Shaping a nanobody against a bacterial nucleotidyltransferase domain protein

How does a binder hold a surface where oily side chains lie beside charged ones? Covering the first pays, but stripping water from the second costs energy unless new partners take its place. That was the problem on this bacterial nucleotidyltransferase domain protein, where the site combined an exposed strand, neighboring helices and several acidic residues.

The target sequence: MIFINTYMRLKSNKEISRLIKQHITLFENFNYVYLFGSLLDVNKVPNDIDILLIYSERSDNIIHDLNFICSILEKECGLPVDFTVLSIEEERETNFLTRISSSYLKLK

The starting nanobody: QLQLQESGPGLVKPSETLSLTCTVSGGSTFEWYGRWGWIRQPPGKGLEWIGHIDFRGRTKYNPSLENRVTISVDTSKNQFSLKLSSVTAADTAVYYCARVLNSYGIVGHRGQGTLVTVSS

Structure prediction before any mutation:
Amino acid sequence: MIFINTYMRLKSNKEISRLIKQHITLFENFNYVYLFGSLLDVNKVPNDIDILLIYSERSDNIIHDLNFICSILEKECGLPVDFTVLSIEEERETNFLTRISSSYLKLK
Amino acid sequence: QLQLQESGPGLVKPSETLSLTCTVSGGSTFEWYGRWGWIRQPPGKGLEWIGHIDFRGRTKYNPSLENRVTISVDTSKNQFSLKLSSVTAADTAVYYCARVLNSYGIVGHRGQGTLVTVSS
């Protein structure tokens, strides 16, 4: 069971990255986009897609954009999407990227 | 700038429900695109995660508390709340509301905390 899930997760990771990049224009109001979390950990079966979004200027449409991106990616990927949304200042203050530094994949 | 303030009774009787509200204020704009949650610190112990709620209404709770905890949001009042049922003396703690940065419970802005004592 774990072997099958690990094999499918590796294939799913590459496919998920491709799908997000195909929709990269939906992220136009975010300066940086990263995958992280259990999807990238070979020892875990992912239950969701963890995406870090970093912006310099907050969009007035941010809630609408997040809901729209979430609905598209969840439908296409078959897993729930879990967003972490930070300003550049918030990322600096929290050192979030450093705290997840064991594994992430920059998409934008 | 973002401010979080806990409010609610400081004394709760055993077996009753602990009920706290966090009021979010500050800045030029406020939106519910993040995650909001509760943590606590029992006397002489470290911080303990209680749970959080995201902008889509999805909750995650500490498994040791999940059968007793409810977190909810009232965006019209810029508030979110904690209800913890069937309390015992073990639930005595300083309770903090917080902006939670990810589903793993990394805390950003935090309130100053409110002591809740569970006592007969």

Every structure and every verdict on binding came from computation, not measurement. Each trial made one or more swaps in the template, meaning the best design up to that point. Residues are numbered sequentially along each chain, not by an antibody scheme.

1. When p.Arg35Tyr was modeled, the complex was destabilized. In the binder's CDR1 loop, Arg35 had formed a salt bridge with target Asp82 and a hydrogen bond to the backbone of target Phe83. The variant could not be placed reliably, but a neutral ring presumably could not replace that charge pairing.

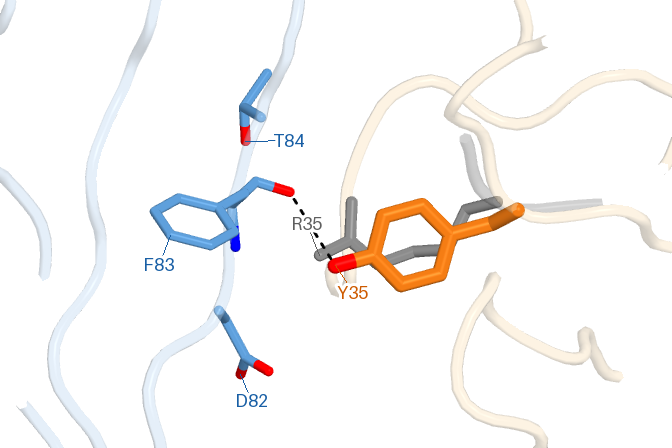
The p.Arg35Tyr swap beside target Asp82, Phe83 and Thr84, with the old side chain gray, the new one orange and target residues blue. Only one of the repeated predictions is pictured each time, with dashes for its possible hydrogen bonds; the description keeps to bonds found in a majority of the models.

2. Predicted binding after p.Arg35Glu/p.Asn102Thr was weaker. The first swap put a negative charge where arginine had paired with target Asp82, and the second changed a CDR3 residue that had rested against target Thr84 and Phe96. Repulsion was plausible, but the pose was uncertain and neither swap was tested alone.

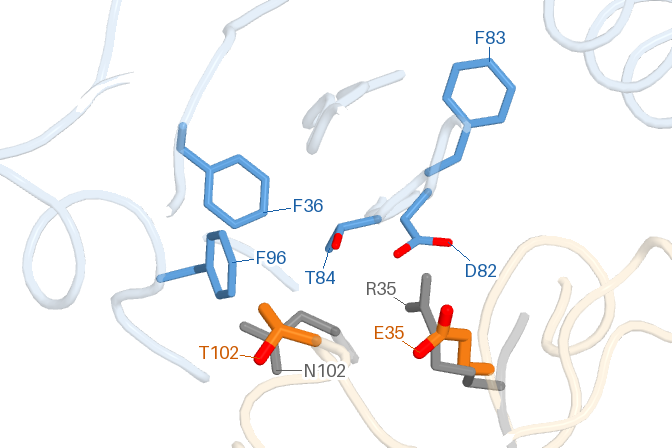
The p.Arg35Glu/p.Asn102Thr swaps with target Phe36, Asp82, Phe83, Thr84 and Phe96.

3. After p.Arg35Tyr/p.Arg58Glu, the binder showed a loss in predicted affinity relative to the template. Binder Arg58, in CDR2, had paired with target Glu74 and hydrogen-bonded to the backbone of target Val81. No dependable pose emerged, and since p.Arg35Tyr was already unfavorable alone, the effect of the charge reversal remained unclear.

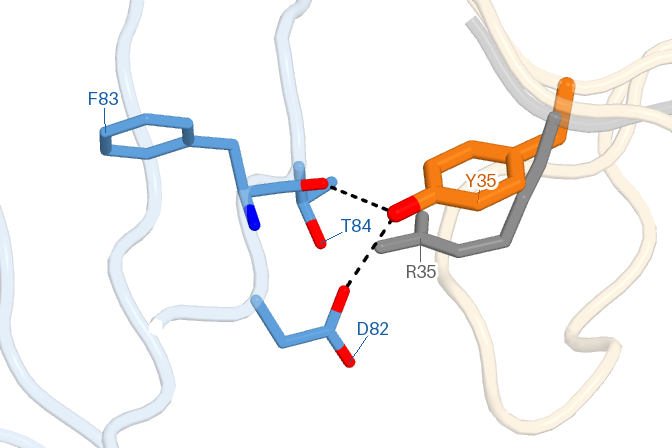
The p.Arg35Tyr swap with target Asp82, Phe83 and Thr84.

4. Carrying p.Tyr33His/p.Arg56Tyr, the binder was predicted to bind far less readily. Binder Tyr33 had hydrogen-bonded to target Tyr55 and nestled among target Arg58, Ile62, Ile63 and Val85, while binder Arg56 had touched target Cys70 and paired with target Glu74. Packing and charge pairing may both have suffered, though the model was too uncertain to tell.

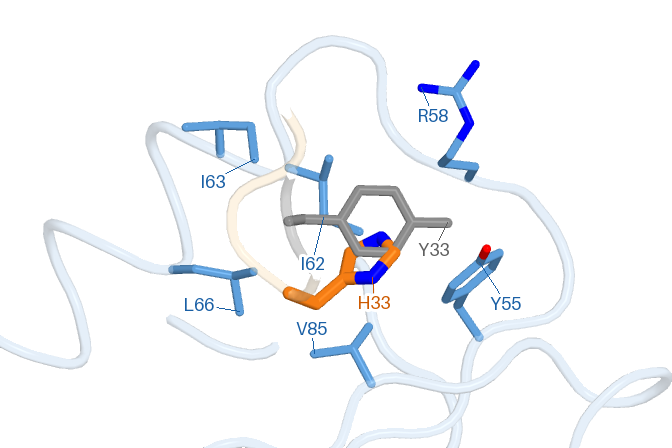
The p.Tyr33His swap, laid onto the earlier design's pose, with target Tyr55, Arg58, Ile62, Ile63, Leu66 and Val85.

5. Following p.Trp32Pro, computed binding was enhanced. The bulky tryptophan had only grazed target Ile63, whereas proline settled against it. Binder Tyr33 also gained contact with target Leu66, and binder His109 a hydrogen bond to target Glu93. A compact, rigid residue probably seated CDR1 better against the nonpolar helix face. This variant became the template.

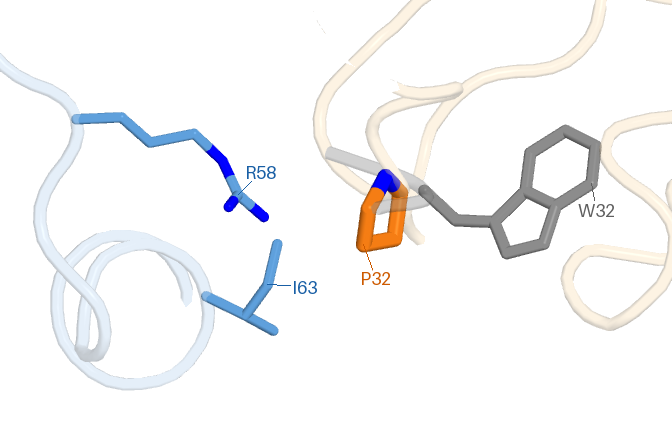
The p.Trp32Pro swap with target Arg58 and Ile63.

6. The p.Tyr104Ile variant showed poorer predicted binding. In CDR3, binder Tyr104 had hydrogen-bonded to target Ser38, Asp48 and Asp50, while isoleucine made no lasting contact. A pure hydrocarbon side chain seemingly had little to offer this polar, acidic patch.

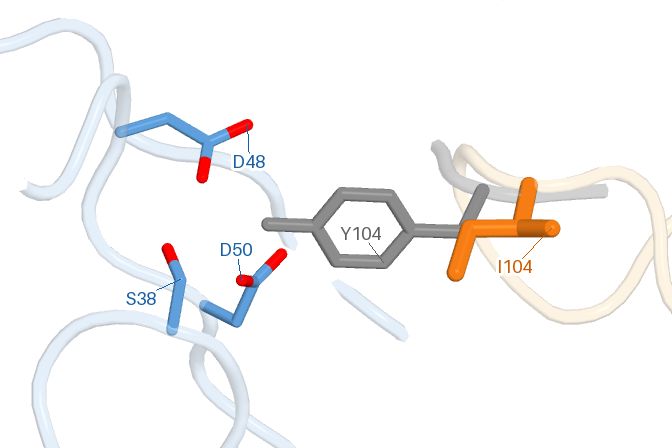
The p.Tyr104Ile swap with target Ser38, Asp48 and Asp50.

7. When p.Phe55Trp/p.Arg99Ser was modeled, the complex was greatly destabilized. Binder Phe55, in CDR2, had leaned on target Leu66 and Phe83. Binder Arg99, in CDR3, had bonded to the backbone of target Val85 and paired with target Glu90. Serine lacks that reach and charge, and tryptophan may have crowded its neighbors, but with both changed and no trustworthy pose, the blame could not be divided.

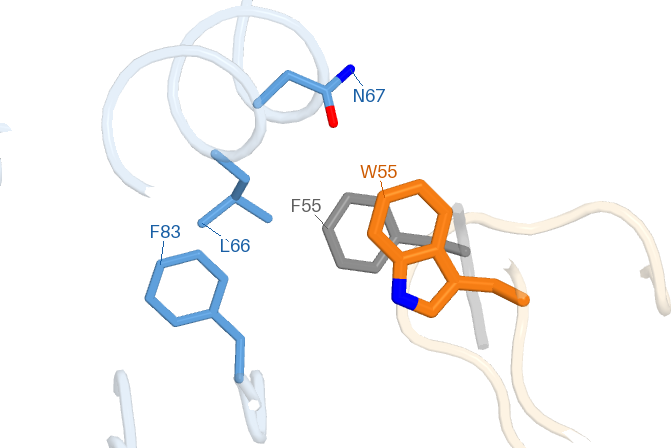
The p.Phe55Trp swap with target Leu66, Asn67 and Phe83.

8. Computed binding after p.Glu31Asp was weaker. The shorter CDR1 acid kept the salt bridge to target Arg58, but the binder shifted. Despite new contacts, including one between binder Lys60 and target Asp48, hydrogen bonds were lost from binder Arg99 and Leu101 to target Val85 and Thr84. The shift may have loosened the hold on the strand.

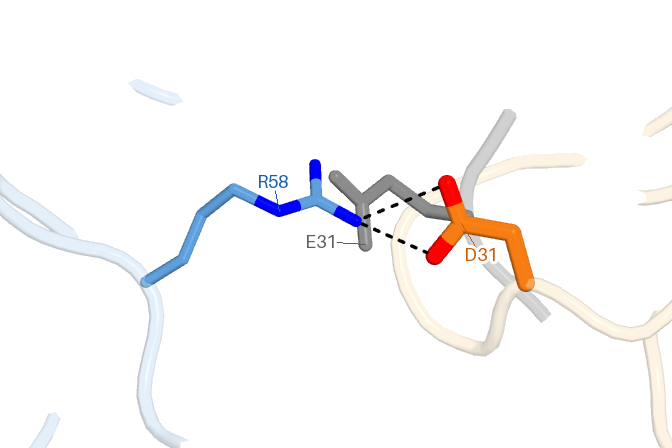
The p.Glu31Asp swap with target Arg58.

9. After p.Ser103Arg/p.Tyr104Pro, predicted affinity fell below the template's. Binder Ser103 had hydrogen-bonded to target Asp82, and arginine instead formed salt bridges with target Asp48, Asp50 and Asp82. Proline, however, gave up the tyrosine's hydrogen bonds and may have constrained CDR3 awkwardly. The added charge pairs were not enough to carry this combination.

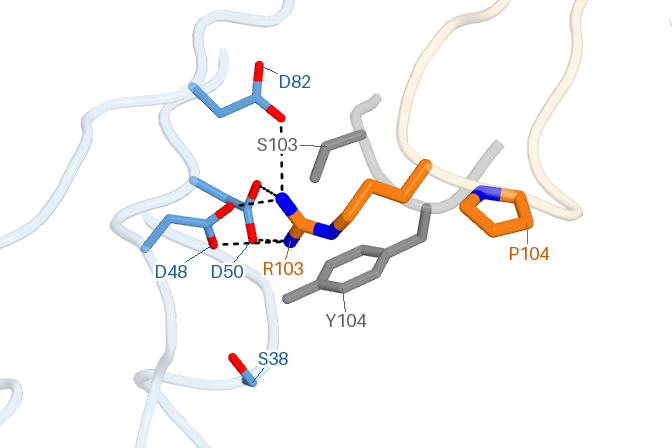
The p.Ser103Arg/p.Tyr104Pro swaps with target Ser38, Asp48, Asp50 and Asp82.

10. With p.Tyr33Glu, the binder was expected to bind about as before. Glutamate kept the hydrogen bond to target Tyr55 and the contact with target Val85, and traded packing against target Ile62, Ile63 and Leu66 for a salt bridge to target Arg58. Binder Glu31 lost its own bridge to that arginine, while other binder residues picked up helix contacts. The exchanges apparently balanced, and the template stayed.

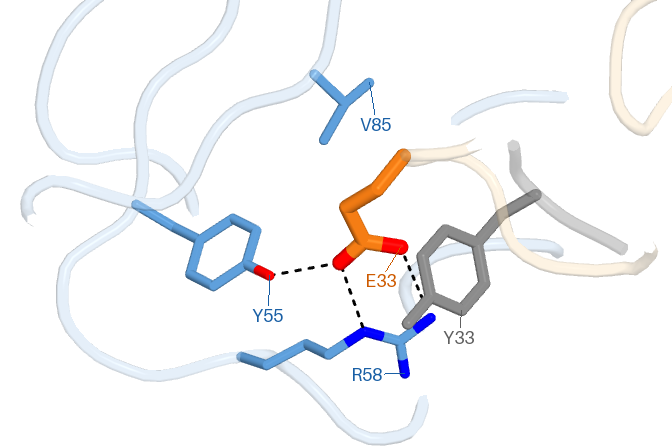
The p.Tyr33Glu swap, with the old binder laid onto the new pose, beside target Tyr55, Arg58 and Val85.

11. Following p.Phe55Met/p.Tyr104His, modeled binding was enhanced. Methionine did not keep the phenylalanine's hold on target Leu66 and Phe83, and histidine merely brushed target Asp48 where tyrosine had made hydrogen bonds. Gln1 of the binder's framework came to rest on target Glu93, but the contacts hardly explained the gain. Both swaps entered the template.

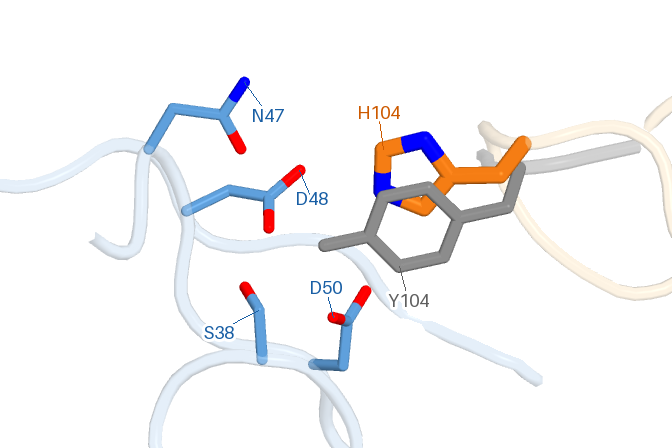
The p.Tyr104His swap with target Ser38, Asn47, Asp48 and Asp50.

12. The p.Glu31Asp variant of this template showed poorer computed binding. Aspartate still paired with target Arg58 but lacked the glutamate's hydrogen bond to target Tyr55, and binder Gln1 left target Glu93. As in trial 8, charge was conserved, suggesting that side-chain length mattered.

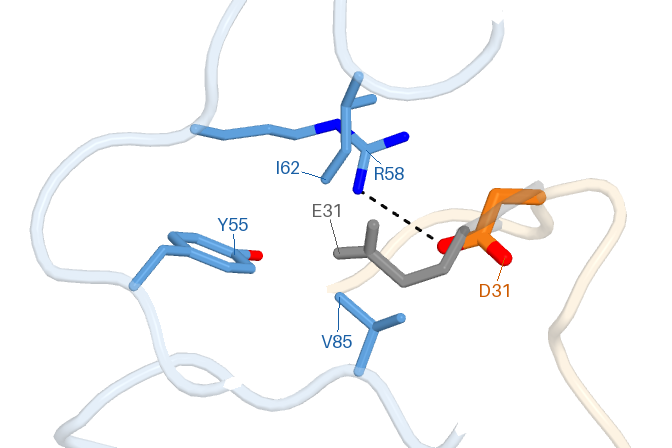
The p.Glu31Asp swap with target Tyr55, Arg58, Ile62 and Val85.

13. When p.Asp54His was modeled, the complex was essentially unaffected. Neither side chain at this CDR2 position engaged the target consistently, which probably explained the indifference. Binder Glu31 exchanged its hydrogen bond to target Tyr55 for packing against target Arg58. The swap was not kept.

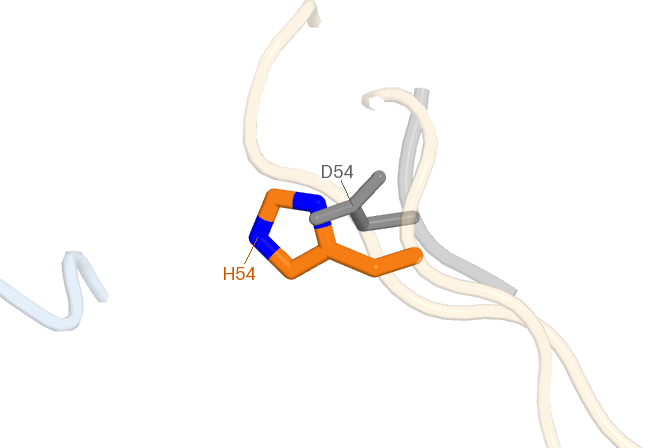
The p.Asp54His swap, with no target residue near enough to be drawn.

14. Predicted binding after p.Glu31Ser/p.His109Lys was far weaker. Serine lost the salt bridge to target Arg58 and scarcely reached target Tyr55, while lysine, in CDR3, lost the histidine's hydrogen bond and packing with target Glu93. Binder Tyr33 also changed partners, leaving target Leu66 and Asn67. Loosening both loops together was a likely cause, with neither swap isolated.

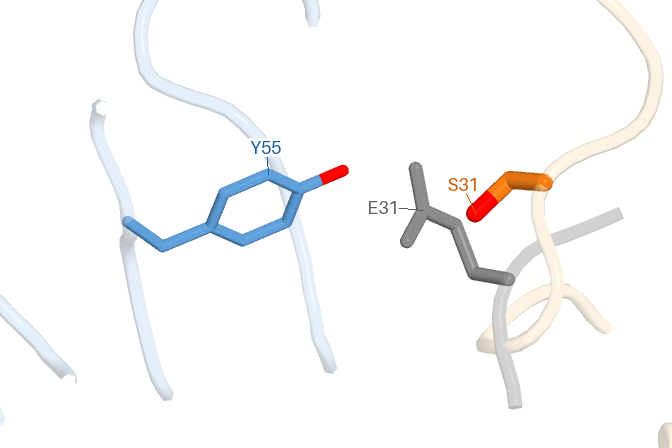
The p.Glu31Ser swap, with the old binder laid onto the new pose, beside target Tyr55.

15. After p.Thr29Asp, predicted affinity was roughly level with the template's. Binder Thr29, in CDR1, had hydrogen-bonded to target Arg58, which aspartate only skimmed. Binder Glu31 also lost its bonds to target Tyr55 and Arg58, so the contacts did not account for the even result. The template was retained.

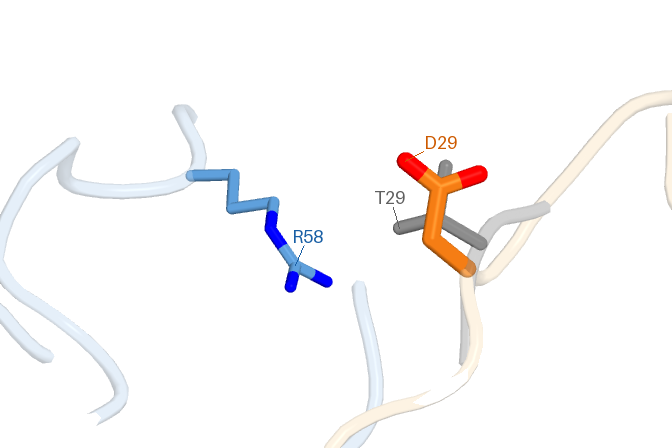
The p.Thr29Asp swap with target Arg58.

16. Carrying p.Gly108Asp, the binder was predicted to bind far less readily. This CDR3 glycine had lain just within reach of target Thr94 and Arg99. The variant found no convincing pose, perhaps because a side chain had little room there, or because its charge was repelled by target Glu90.

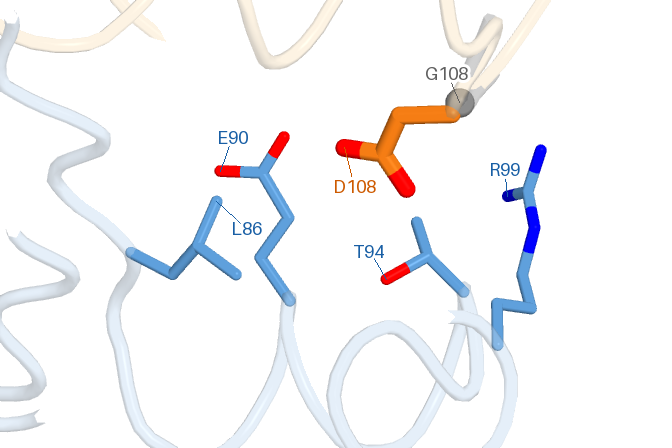
The p.Gly108Asp swap, laid onto the earlier design's pose, with target Leu86, Glu90, Thr94 and Arg99.

17. Following p.Thr29Gly/p.His104Asn, computed binding was enhanced. Glycine gave up the hydrogen bond to target Arg58, and asparagine the faint contact with target Asp48. Binder Ser28 gained a hydrogen bond to target Tyr55, although binder Glu31 now lay near the like charge of target Glu90. Glycine may have let CDR1 settle differently, but credit belonged to the pair, and both were kept.

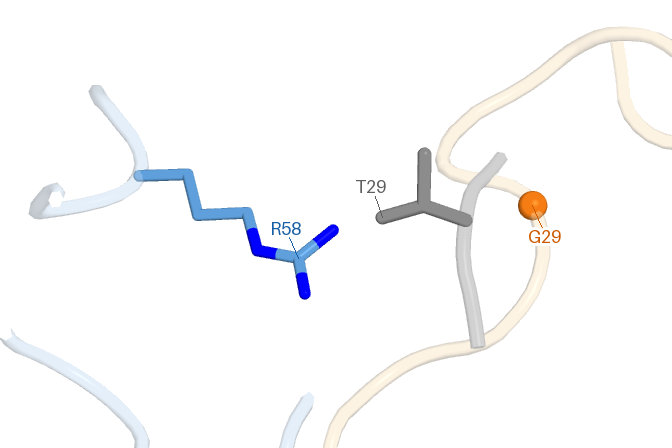
The p.Thr29Gly swap with target Arg58.

The best design overall thus carried p.Thr29Gly/p.Trp32Pro/p.Phe55Met/p.Tyr104Asn. It was predicted to bind far better than the start, with moderate confidence in the modeled interface.

Its sequence: QLQLQESGPGLVKPSETLSLTCTVSGGSGFEPYGRWGWIRQPPGKGLEWIGHIDMRGRTKYNPSLENRVTISVDTSKNQFSLKLSSVTAADTAVYYCARVLNSNGIVGHRGQGTLVTVSS

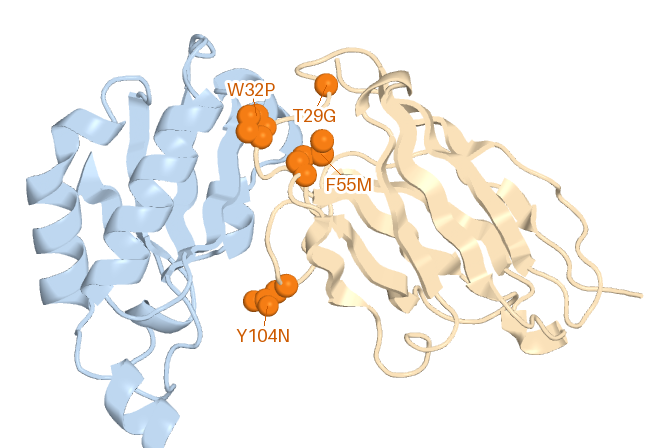
The whole final complex, with the target pale blue, the binder pale orange and side chains that differ from the start as orange spheres.

So what did this target want? Along its exposed strand, the predictions favored keeping binder Arg35 and Arg99, long cations that bonded to the target backbone while pairing with target Asp82 and Glu90, though only Arg35 was changed alone. Binder Leu101 and Ser103 added hydrogen bonds to the strand, binder Leu101 and Ile106 covered target Phe96, and binder His109 met target Glu93.

In the binder's CDR1, the predictions favored compact proline at 32 and the longer acid, glutamate, at 31, while accepting tyrosine or glutamate at 33. Binder position 104 seemed to need polarity more than any particular bond. Its histidine and asparagine, like glycine at 29 and methionine at 55, were supported only as parts of pairs.

The predictions argued against removing the binder's positive charge at 35, shortening its acid at 31, putting a nonpolar residue at 104, and especially replacing its glycine at 108 with aspartate.